# Designing a minibinder against FliJ

The target is FliJ from Permianibacter aggregans, a protein of the flagellar export machinery. Its site is a largely helical surface, with aromatic and leucine side chains bordered by polar and charged ones. A 74-residue minibinder meets it mainly through binder helices 2 and 4.

Target sequence: MNRSERMAPIAKMAGQQKQQAARQLGDARASVAAENKRLEELIQYKQEYLADFQRRGRAGLAGLALQQFQSFITQLDRAIAQQRDRLKGAEQHVSRQVHHYRQRSGKAIALDNAVEQMKKNESAARDKREQASTDELSARQSTLKRQG

Starting binder: DASEEVREVARSGDDPELLAGAFEAAFDPDASRSVLEAFIPVLERRREETDDDDEKFLYRMALRPLRFKARRAP

Co-folded model of the target and the binder:
């Protein structure tokens, strides 16, 4: 019908896309928190296992058992390294989602402002037409009374 | 199925293969509850059966993160 009525669904869609981007950003941030917690847990385990090994004192571990412990620590170090990479990837994903959210938010705000301005212009134009019609009727009535 | 292959190590692996599989499962962020539950009772039984203090130590090391992780896997 008028411009604001035709644009309103487009602005609504942009608002919905902004909300979706906000949820995606929230999910990305939750993933960073989860990956960081997993990293902290792995580091804690390593610290505890090394402390437990030291507390065995001079008895230590013999032969094959020592090799298995060393292999275990090597695997844990590898898991820590892999978890650091996962955390880095999650942090990079947050950065991308912040950029995506900013783009969607900017578009939604711009379209909301445009629709509001169109409504103001349309309302002002309508009021002008109504005032001109009222003024014409009043002038006509005033002319008729003086003739009479 | 990678999960079934890991469960088979728990069922039939010798001590070095069992411990290696258990350590890997303990620190695999994607390990399923069924994989974790395949290792726990086997390690508990082996820990009880052995008189070797070094083996008891290694089984205890593996069981701790497995039990913690299994409780948190819904």
């Amino acid at each position: 019908m008028n411009r604001s009525e035709r644009m309103a669904p487009i602005a609504k869609m942009a608002g919905q896309q902004k909300q979706q981007a906000a949820r995606q950003l929230g999910d990305a941030r939750a993933s960073v928190a989860a990956e960081n917690k997993r990293l902290e847990e792995l580091i804690q385990y390593k610290q505890e296992y090394l402390a437990d090994f030291q507390r065995r004192g001079r008895a230590g571990l013999a032969g094959l058992a020592l090799q298995q412990f060393q292999s275990f620590i090597t695997q844990l170090d590898r898991a820590i390294a892999q978890q650091r990479d996962r955390l880095k990837g999650a942090e990079q994903h947050v950065s991308r989602q912040v950029h995506h959210y900013r783009q969607r938010s900017g578009k939604a705000i711009a379209l909301d402002n445009a629709v509001e301005q169109m409504k103001k212009n349309e309302s002002a134009a309508r009021d002008k037409r109504e005032q001109a019609s009222t003024d014409e009727l009043s002038a006509r009535q005033s002319t008729l009374k003086r003739q009479g | 199925d990678a999960s079934e292959e890991v469960r088979e190590v728990a069922r039939s692996g010798d001590d070095p293969e069992l411990l290696a599989g258990a350590f890997e499962a303990a620190f695999d962020p994607d390990a399923s509850r069924s994989v974790l539950e395949a290792f726990i009772p086997v390690l508990e039984r082996r820990r009880e059966e052995t008189d070797d203090d070094d083996e008891k130590f290694l089984y205890r090391m593996a069981l701790r993160p497995l039990r913690f992780k299994a409780r948190r896997a819904p």

Every structure and outcome here is a computer prediction, untested by experiment. Each variant carries swaps in the binder and is compared with the reference, the best design so far.

## The two contact helices

Problem: Binder Phe23 rests on target Phe72, while binder Asp54 forms a salt bridge with target Arg56 and hydrogen-bonds to the backbone of target Ala62. Binder Pro16 and Ala20 make little or no contact. What do P16E, A20G, F23Y and D54Y do together?

Solution: The variant ranks far worse, with no reliable placement on FliJ. Tyrosine cannot keep the salt bridge, but four simultaneous swaps leave the cause open.

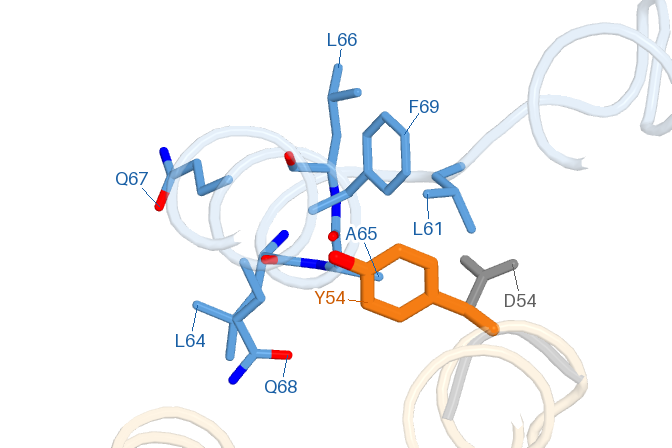
D54Y is laid onto the earlier pose near target Leu61 and Ala65, with the old side chain gray, the new one orange and target residues blue. In every panel, a dashed line is a polar contact in that particular model; only those that persist from model to model count as bonds in the text.

Problem: Binder Phe57 lies against target Asp52, Phe53, Arg56, Leu61 and Phe69, beside the binder's Asp54 salt bridge. Binder Asp15 and Leu19 are peripheral. How does D15E, L19I, D54E and F57L fare?

Solution: It ranks far worse, and its position becomes uncertain. Each swap preserves chemical character, so shape may matter.

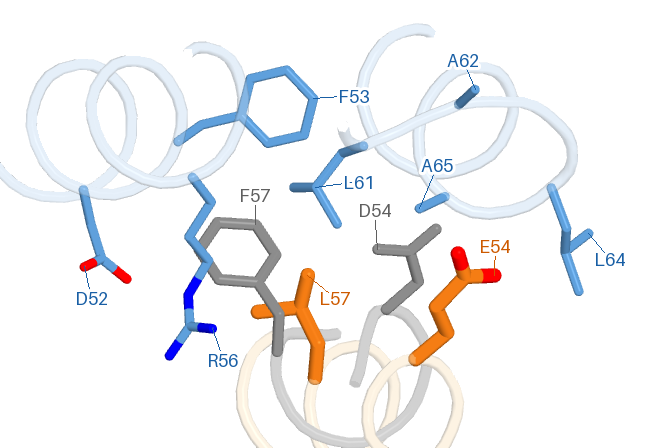
F57L and D54E are shown with target Phe53, Arg56 and Leu61.

## Helix 4 and the tail

Problem: Arg72, in the binder's tail, pairs with target Glu41 but sits near target Lys37, a like charge. What happens with R72Q?

Solution: It ranks about the same, and the reference stays. Glutamine only grazes Glu41, and binder Lys69 comes near target Arg38. Losing an attraction and a repulsion together may roughly cancel.

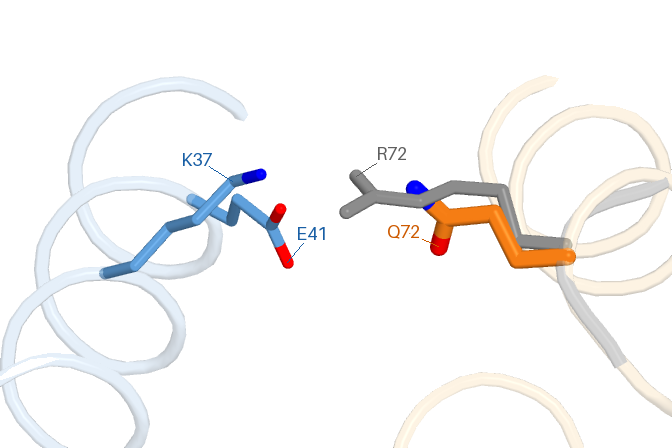
R72Q is shown with target Lys37 and Glu41.

Problem: Binder Met61 nestles among target Tyr49, Phe69 and Phe72, with a backbone hydrogen bond to Tyr49. Binder Phe23 also meets target Phe72, binder Glu24 brushes target Gln75, and binder Arg72 pairs with target Glu41. What of F23M, E24R, M61F and R72P?

Solution: This variant ranks worse and has no dependable pose. A rigid ring at 61 might crowd the target's aromatics, though it is not tested alone.

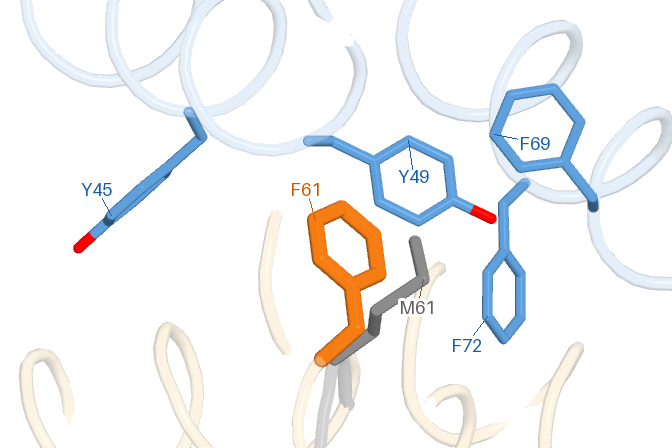
M61F is shown with target Tyr49, Phe69 and Phe72.

Problem: With binder Met61 in that same aromatic cluster, what does M61P do?

Solution: Proline ranks far worse, leaving the docking unresolved. It lacks an amide hydrogen and has little reach, so it probably distorts helix 4 and underfills the cluster.

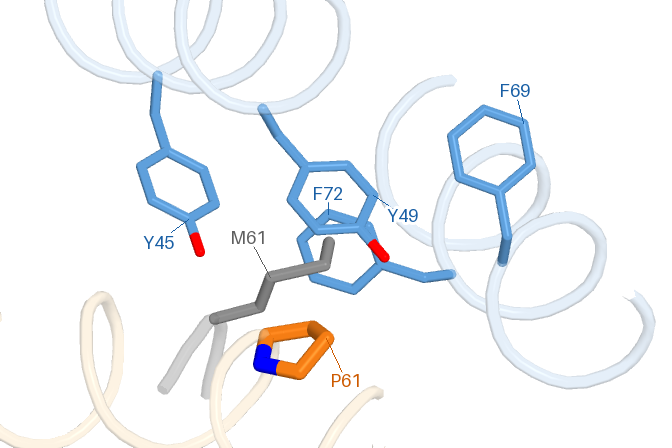
M61P is shown with target Tyr45, Tyr49, Phe69 and Phe72.

Problem: Binder Arg72 still pairs with target Glu41. How does R72V compare?

Solution: Valine ranks worse, without a trustworthy pose. Glutamine also gives up the salt bridge, so that loss is an insufficient explanation. This spot may prefer a polar side chain.

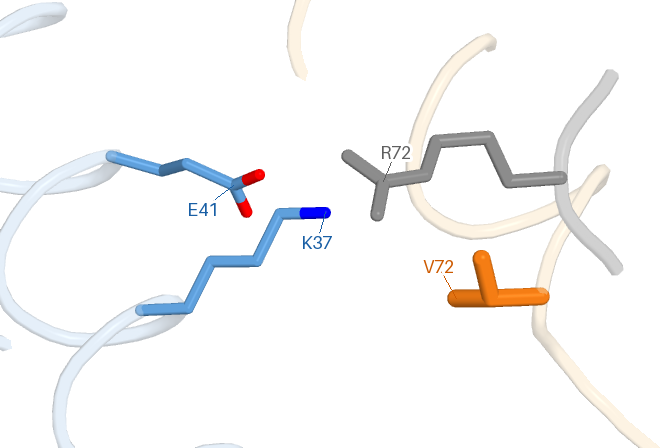
R72V is shown with target Lys37 and Glu41.

Problem: Binder Asp54 engages target Arg56, Leu61, Ala65 and the Ala62 backbone. What does D54E do alone?

Solution: The variant ranks worse and cannot be placed with confidence. The charge is unchanged, so the extra methylene likely carries the carboxylate out of position.

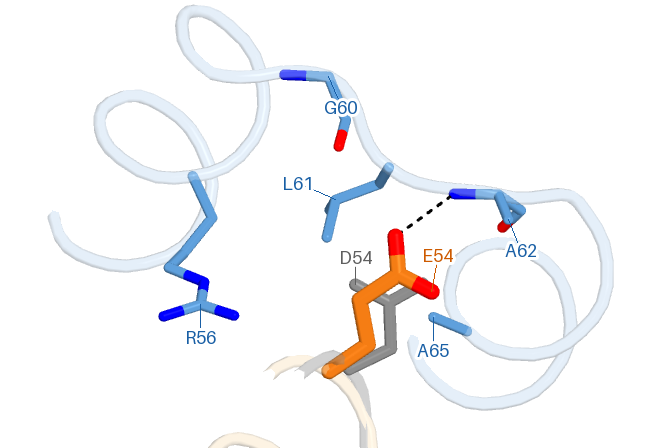
D54E is shown with target Arg56, Leu61, Ala62 and Ala65.

## Helix 2 and the surface facing it

Problem: Binder Phe27 covers target Leu42, Phe72, Leu76 and Ala79, and binder Pro65 meets target Tyr45 and Tyr49. Binder Asp15 and Leu19 hardly reach the target. What follows from D15Y, L19R, F27W and P65F?

Solution: The set ranks worse, with no settled pose. All four side chains grow, so crowding is plausible, but no single swap can be blamed.

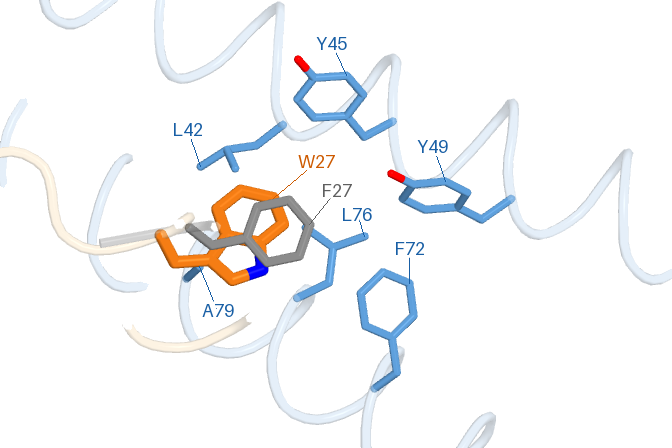
F27W is laid onto the earlier pose among target Leu42, Phe72, Leu76 and Ala79.

Problem: Binder Leu19 just brushes target Gln68. What does L19V do?

Solution: It ranks worse, and the placement turns uncertain. So faint a contact hardly explains this. Valine, branched near the backbone, may suit helix 2 less well.

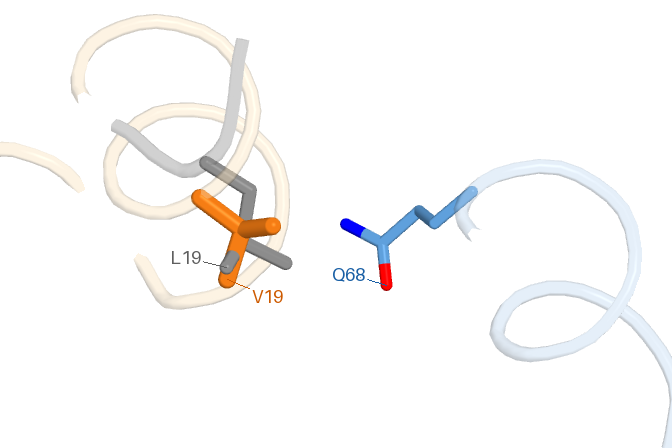
L19V is shown with target Gln68.

Problem: Binder Ala20 has no lasting contact with the target. What does A20D do?

Solution: It ranks better and becomes the reference. Asp20 hydrogen-bonds to target Gln68, Ser71 and Gln75, and binder Pro29 now meets target Arg86. The carboxylate appears to satisfy a patch of hydrogen-bond donors that alanine cannot use.

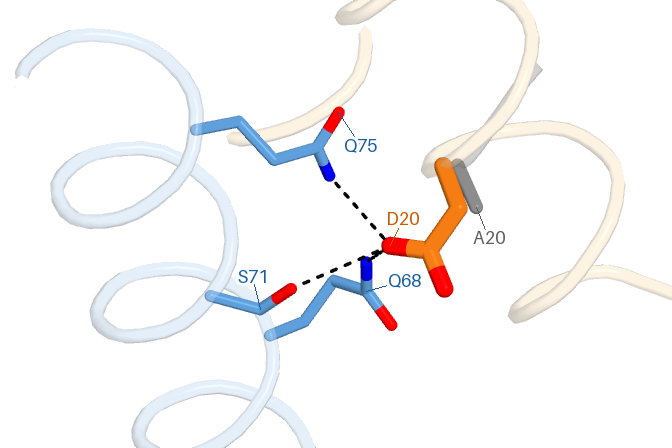
A20D is shown with target Gln68, Ser71 and Gln75.

Problem: In this reference, binder Leu19 packs against target Gln68. How does L19V fare here?

Solution: It ranks far worse, again with no credible pose. Shortening the side chain may cost more now that it makes a real contact.

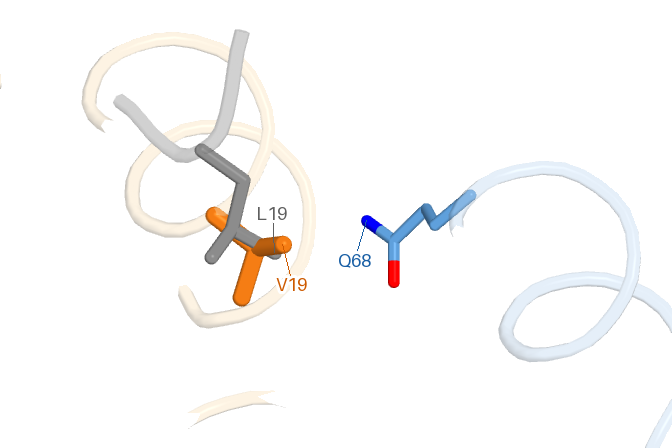
L19V is again shown with target Gln68.

Problem: Binder Leu19 meets target Gln68, binder Asp28 has no steady partner, and binder Asp54 and Arg72 pair with target Arg56 and Glu41. What about L19M, D28E, D54N and R72Q?

Solution: The combination ranks worse. Met19 keeps its contact, and Asn54 hydrogen-bonds to target Arg56 and the Gly60 backbone. However, both salt bridges disappear, as does binder Asp20's bond to target Gln75. These losses may add up.

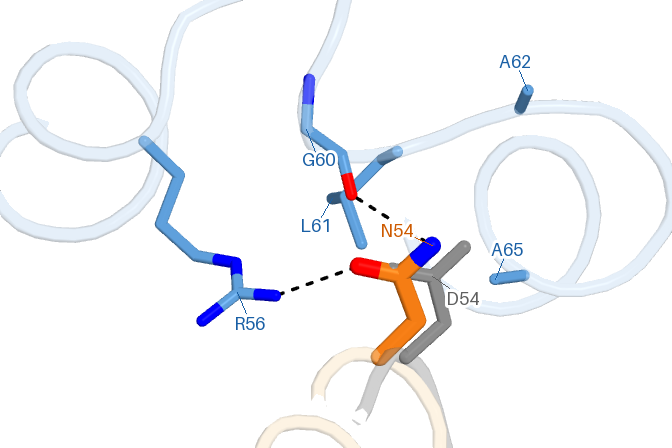
D54N is shown with target Arg56, Gly60 and Leu61.

## The aromatic centre and its edges

Problem: Binder Met61 still sits among target Tyr49, Phe69 and Phe72. What does M61L do?

Solution: Leucine ranks better and is carried forward. It keeps those contacts and adds target Asp52, while binder Leu19 and Leu58 now reach target Phe72 and binder Phe27 leaves it. A compact, helix-friendly side chain seemingly lets its neighbours settle closer.

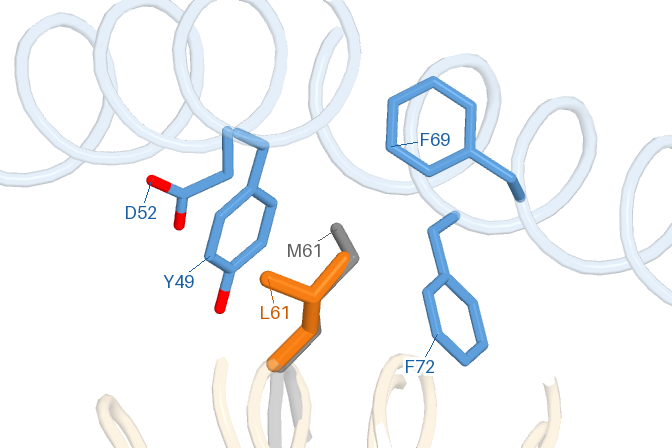
M61L is shown with target Tyr49, Asp52, Phe69 and Phe72.

Problem: Binder Phe27 now lies on target Leu42, Tyr45, Tyr49 and Leu76. How does F27L compare?

Solution: This swap ranks better and joins the reference. Leu27 contacts target Gln75, Leu76 and Ala79, and its backbone hydrogen-bonds to target Arg38. Binder Phe23 also reaches target Leu76, suggesting that less bulk lets helix 2 seat more snugly.

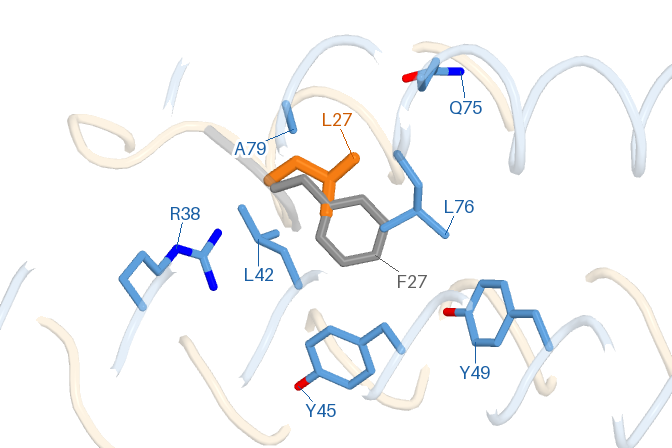
F27L is shown with target Arg38, Gln75, Leu76 and Ala79.

Problem: Binder Leu19, Leu58 and Leu61 surround target Phe72, and binder Glu24 makes a backbone hydrogen bond with target Gln75. What results from L19Q, E24R, L58Y and L61D?

Solution: The variant ranks far worse and finds no convincing pose. Burying a charge at 61 is a likely cause, although two other nonpolar contacts change too.

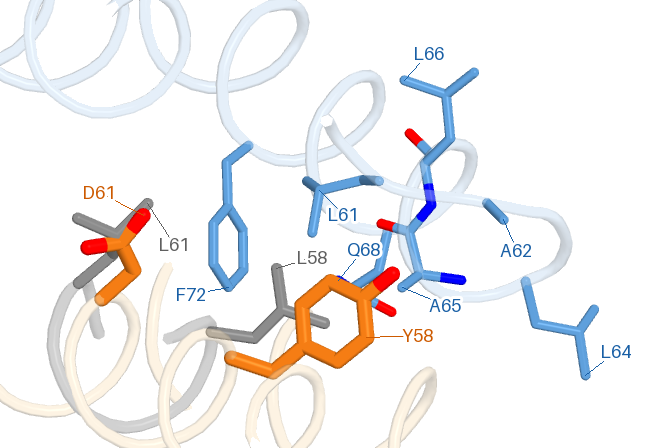
L61D and L58Y are laid onto the earlier pose near target Ala65, Gln68 and Phe72.

Problem: Binder Leu61 fills the aromatic cluster, and binder Arg72 pairs with target Glu41. Binder Asp53 skims target Arg56, and binder Phe68 skims target Glu41 and Tyr45. What do D53V, L61F, F68M and R72Y do?

Solution: Together they rank far worse, with the docking undetermined. Phenylalanine at 61 again accompanies a decline, which fits crowding without proving it.

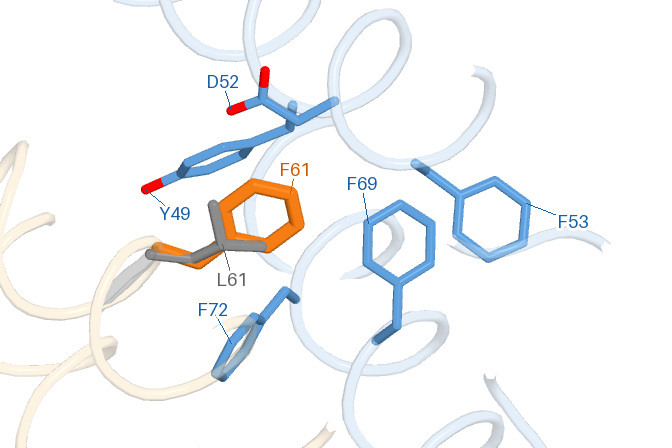
L61F is shown with target Tyr49, Phe53, Phe69 and Phe72.

Problem: Binder Phe23 contacts target Tyr49, Phe72, Gln75 and Leu76. Binder Pro16, Ala26 and Phe68 lightly touch target Gln68, Arg38 and the Glu41–Tyr45 edge, respectively. What of P16G, F23L, A26G and F68K?

Solution: This variant ranks better and becomes the reference. Leu23 keeps all but Leu76, Lys68 lies against Tyr45, and the glycines make little or no contact. Binder Leu27 gains target Leu42 and Tyr45 while leaving Gln75. Reduced bulk may improve the fit, but the four swaps share the credit.

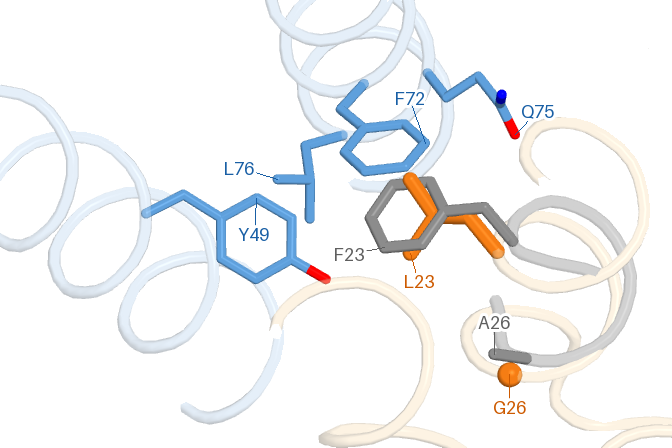
F23L and A26G are shown with target Tyr49, Phe72, Gln75 and Leu76.

## What FliJ asks of a binder

The best design carries P16G, A20D, F23L, A26G, F27L, M61L and F68K. It ranks far better than the start, and its interface is predicted with confidence.

Final binder: DASEEVREVARSGDDGELLDGALEAGLDPDASRSVLEAFIPVLERRREETDDDDEKFLYRLALRPLRKKARRAP

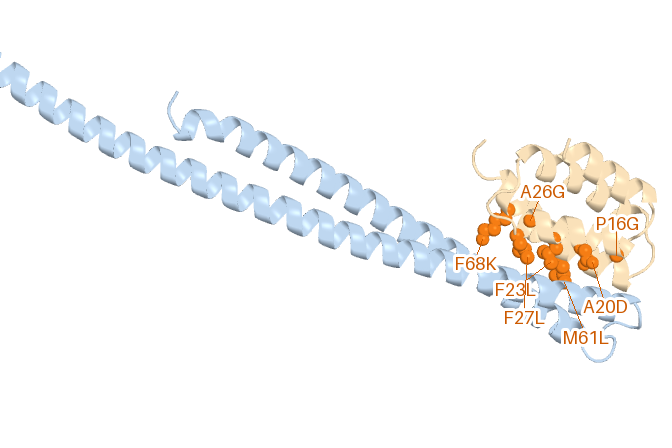
The final complex shows the target in pale blue, the binder in pale orange and the changed side chains as orange spheres.

The predictions favor a leucine-rich centre. Binder positions 19, 23, 58 and 61 surround target Phe72, while binder Leu27 covers target Leu42, Tyr45, Leu76 and Ala79. Leucine's advantage is isolated at 27 and 61, and over valine at 19. Binder Phe57 stays against target Phe53 and Phe69.

Around that centre, they favor short acids: binder Asp20 for target Gln68, Ser71 and Gln75, and binder Asp54 for target Arg56. Binder Arg60 and Arg64 face the acidic patch of target Glu48 and Asp52, though neither is varied. Binder position 72 accepts arginine or glutamine.

The swaps to avoid, by these predictions, are proline at binder position 61, valine at 19 or 72, and glutamate at 54. Larger rings or buried charges in the centre also look unfavorable, although that evidence comes only from combined swaps.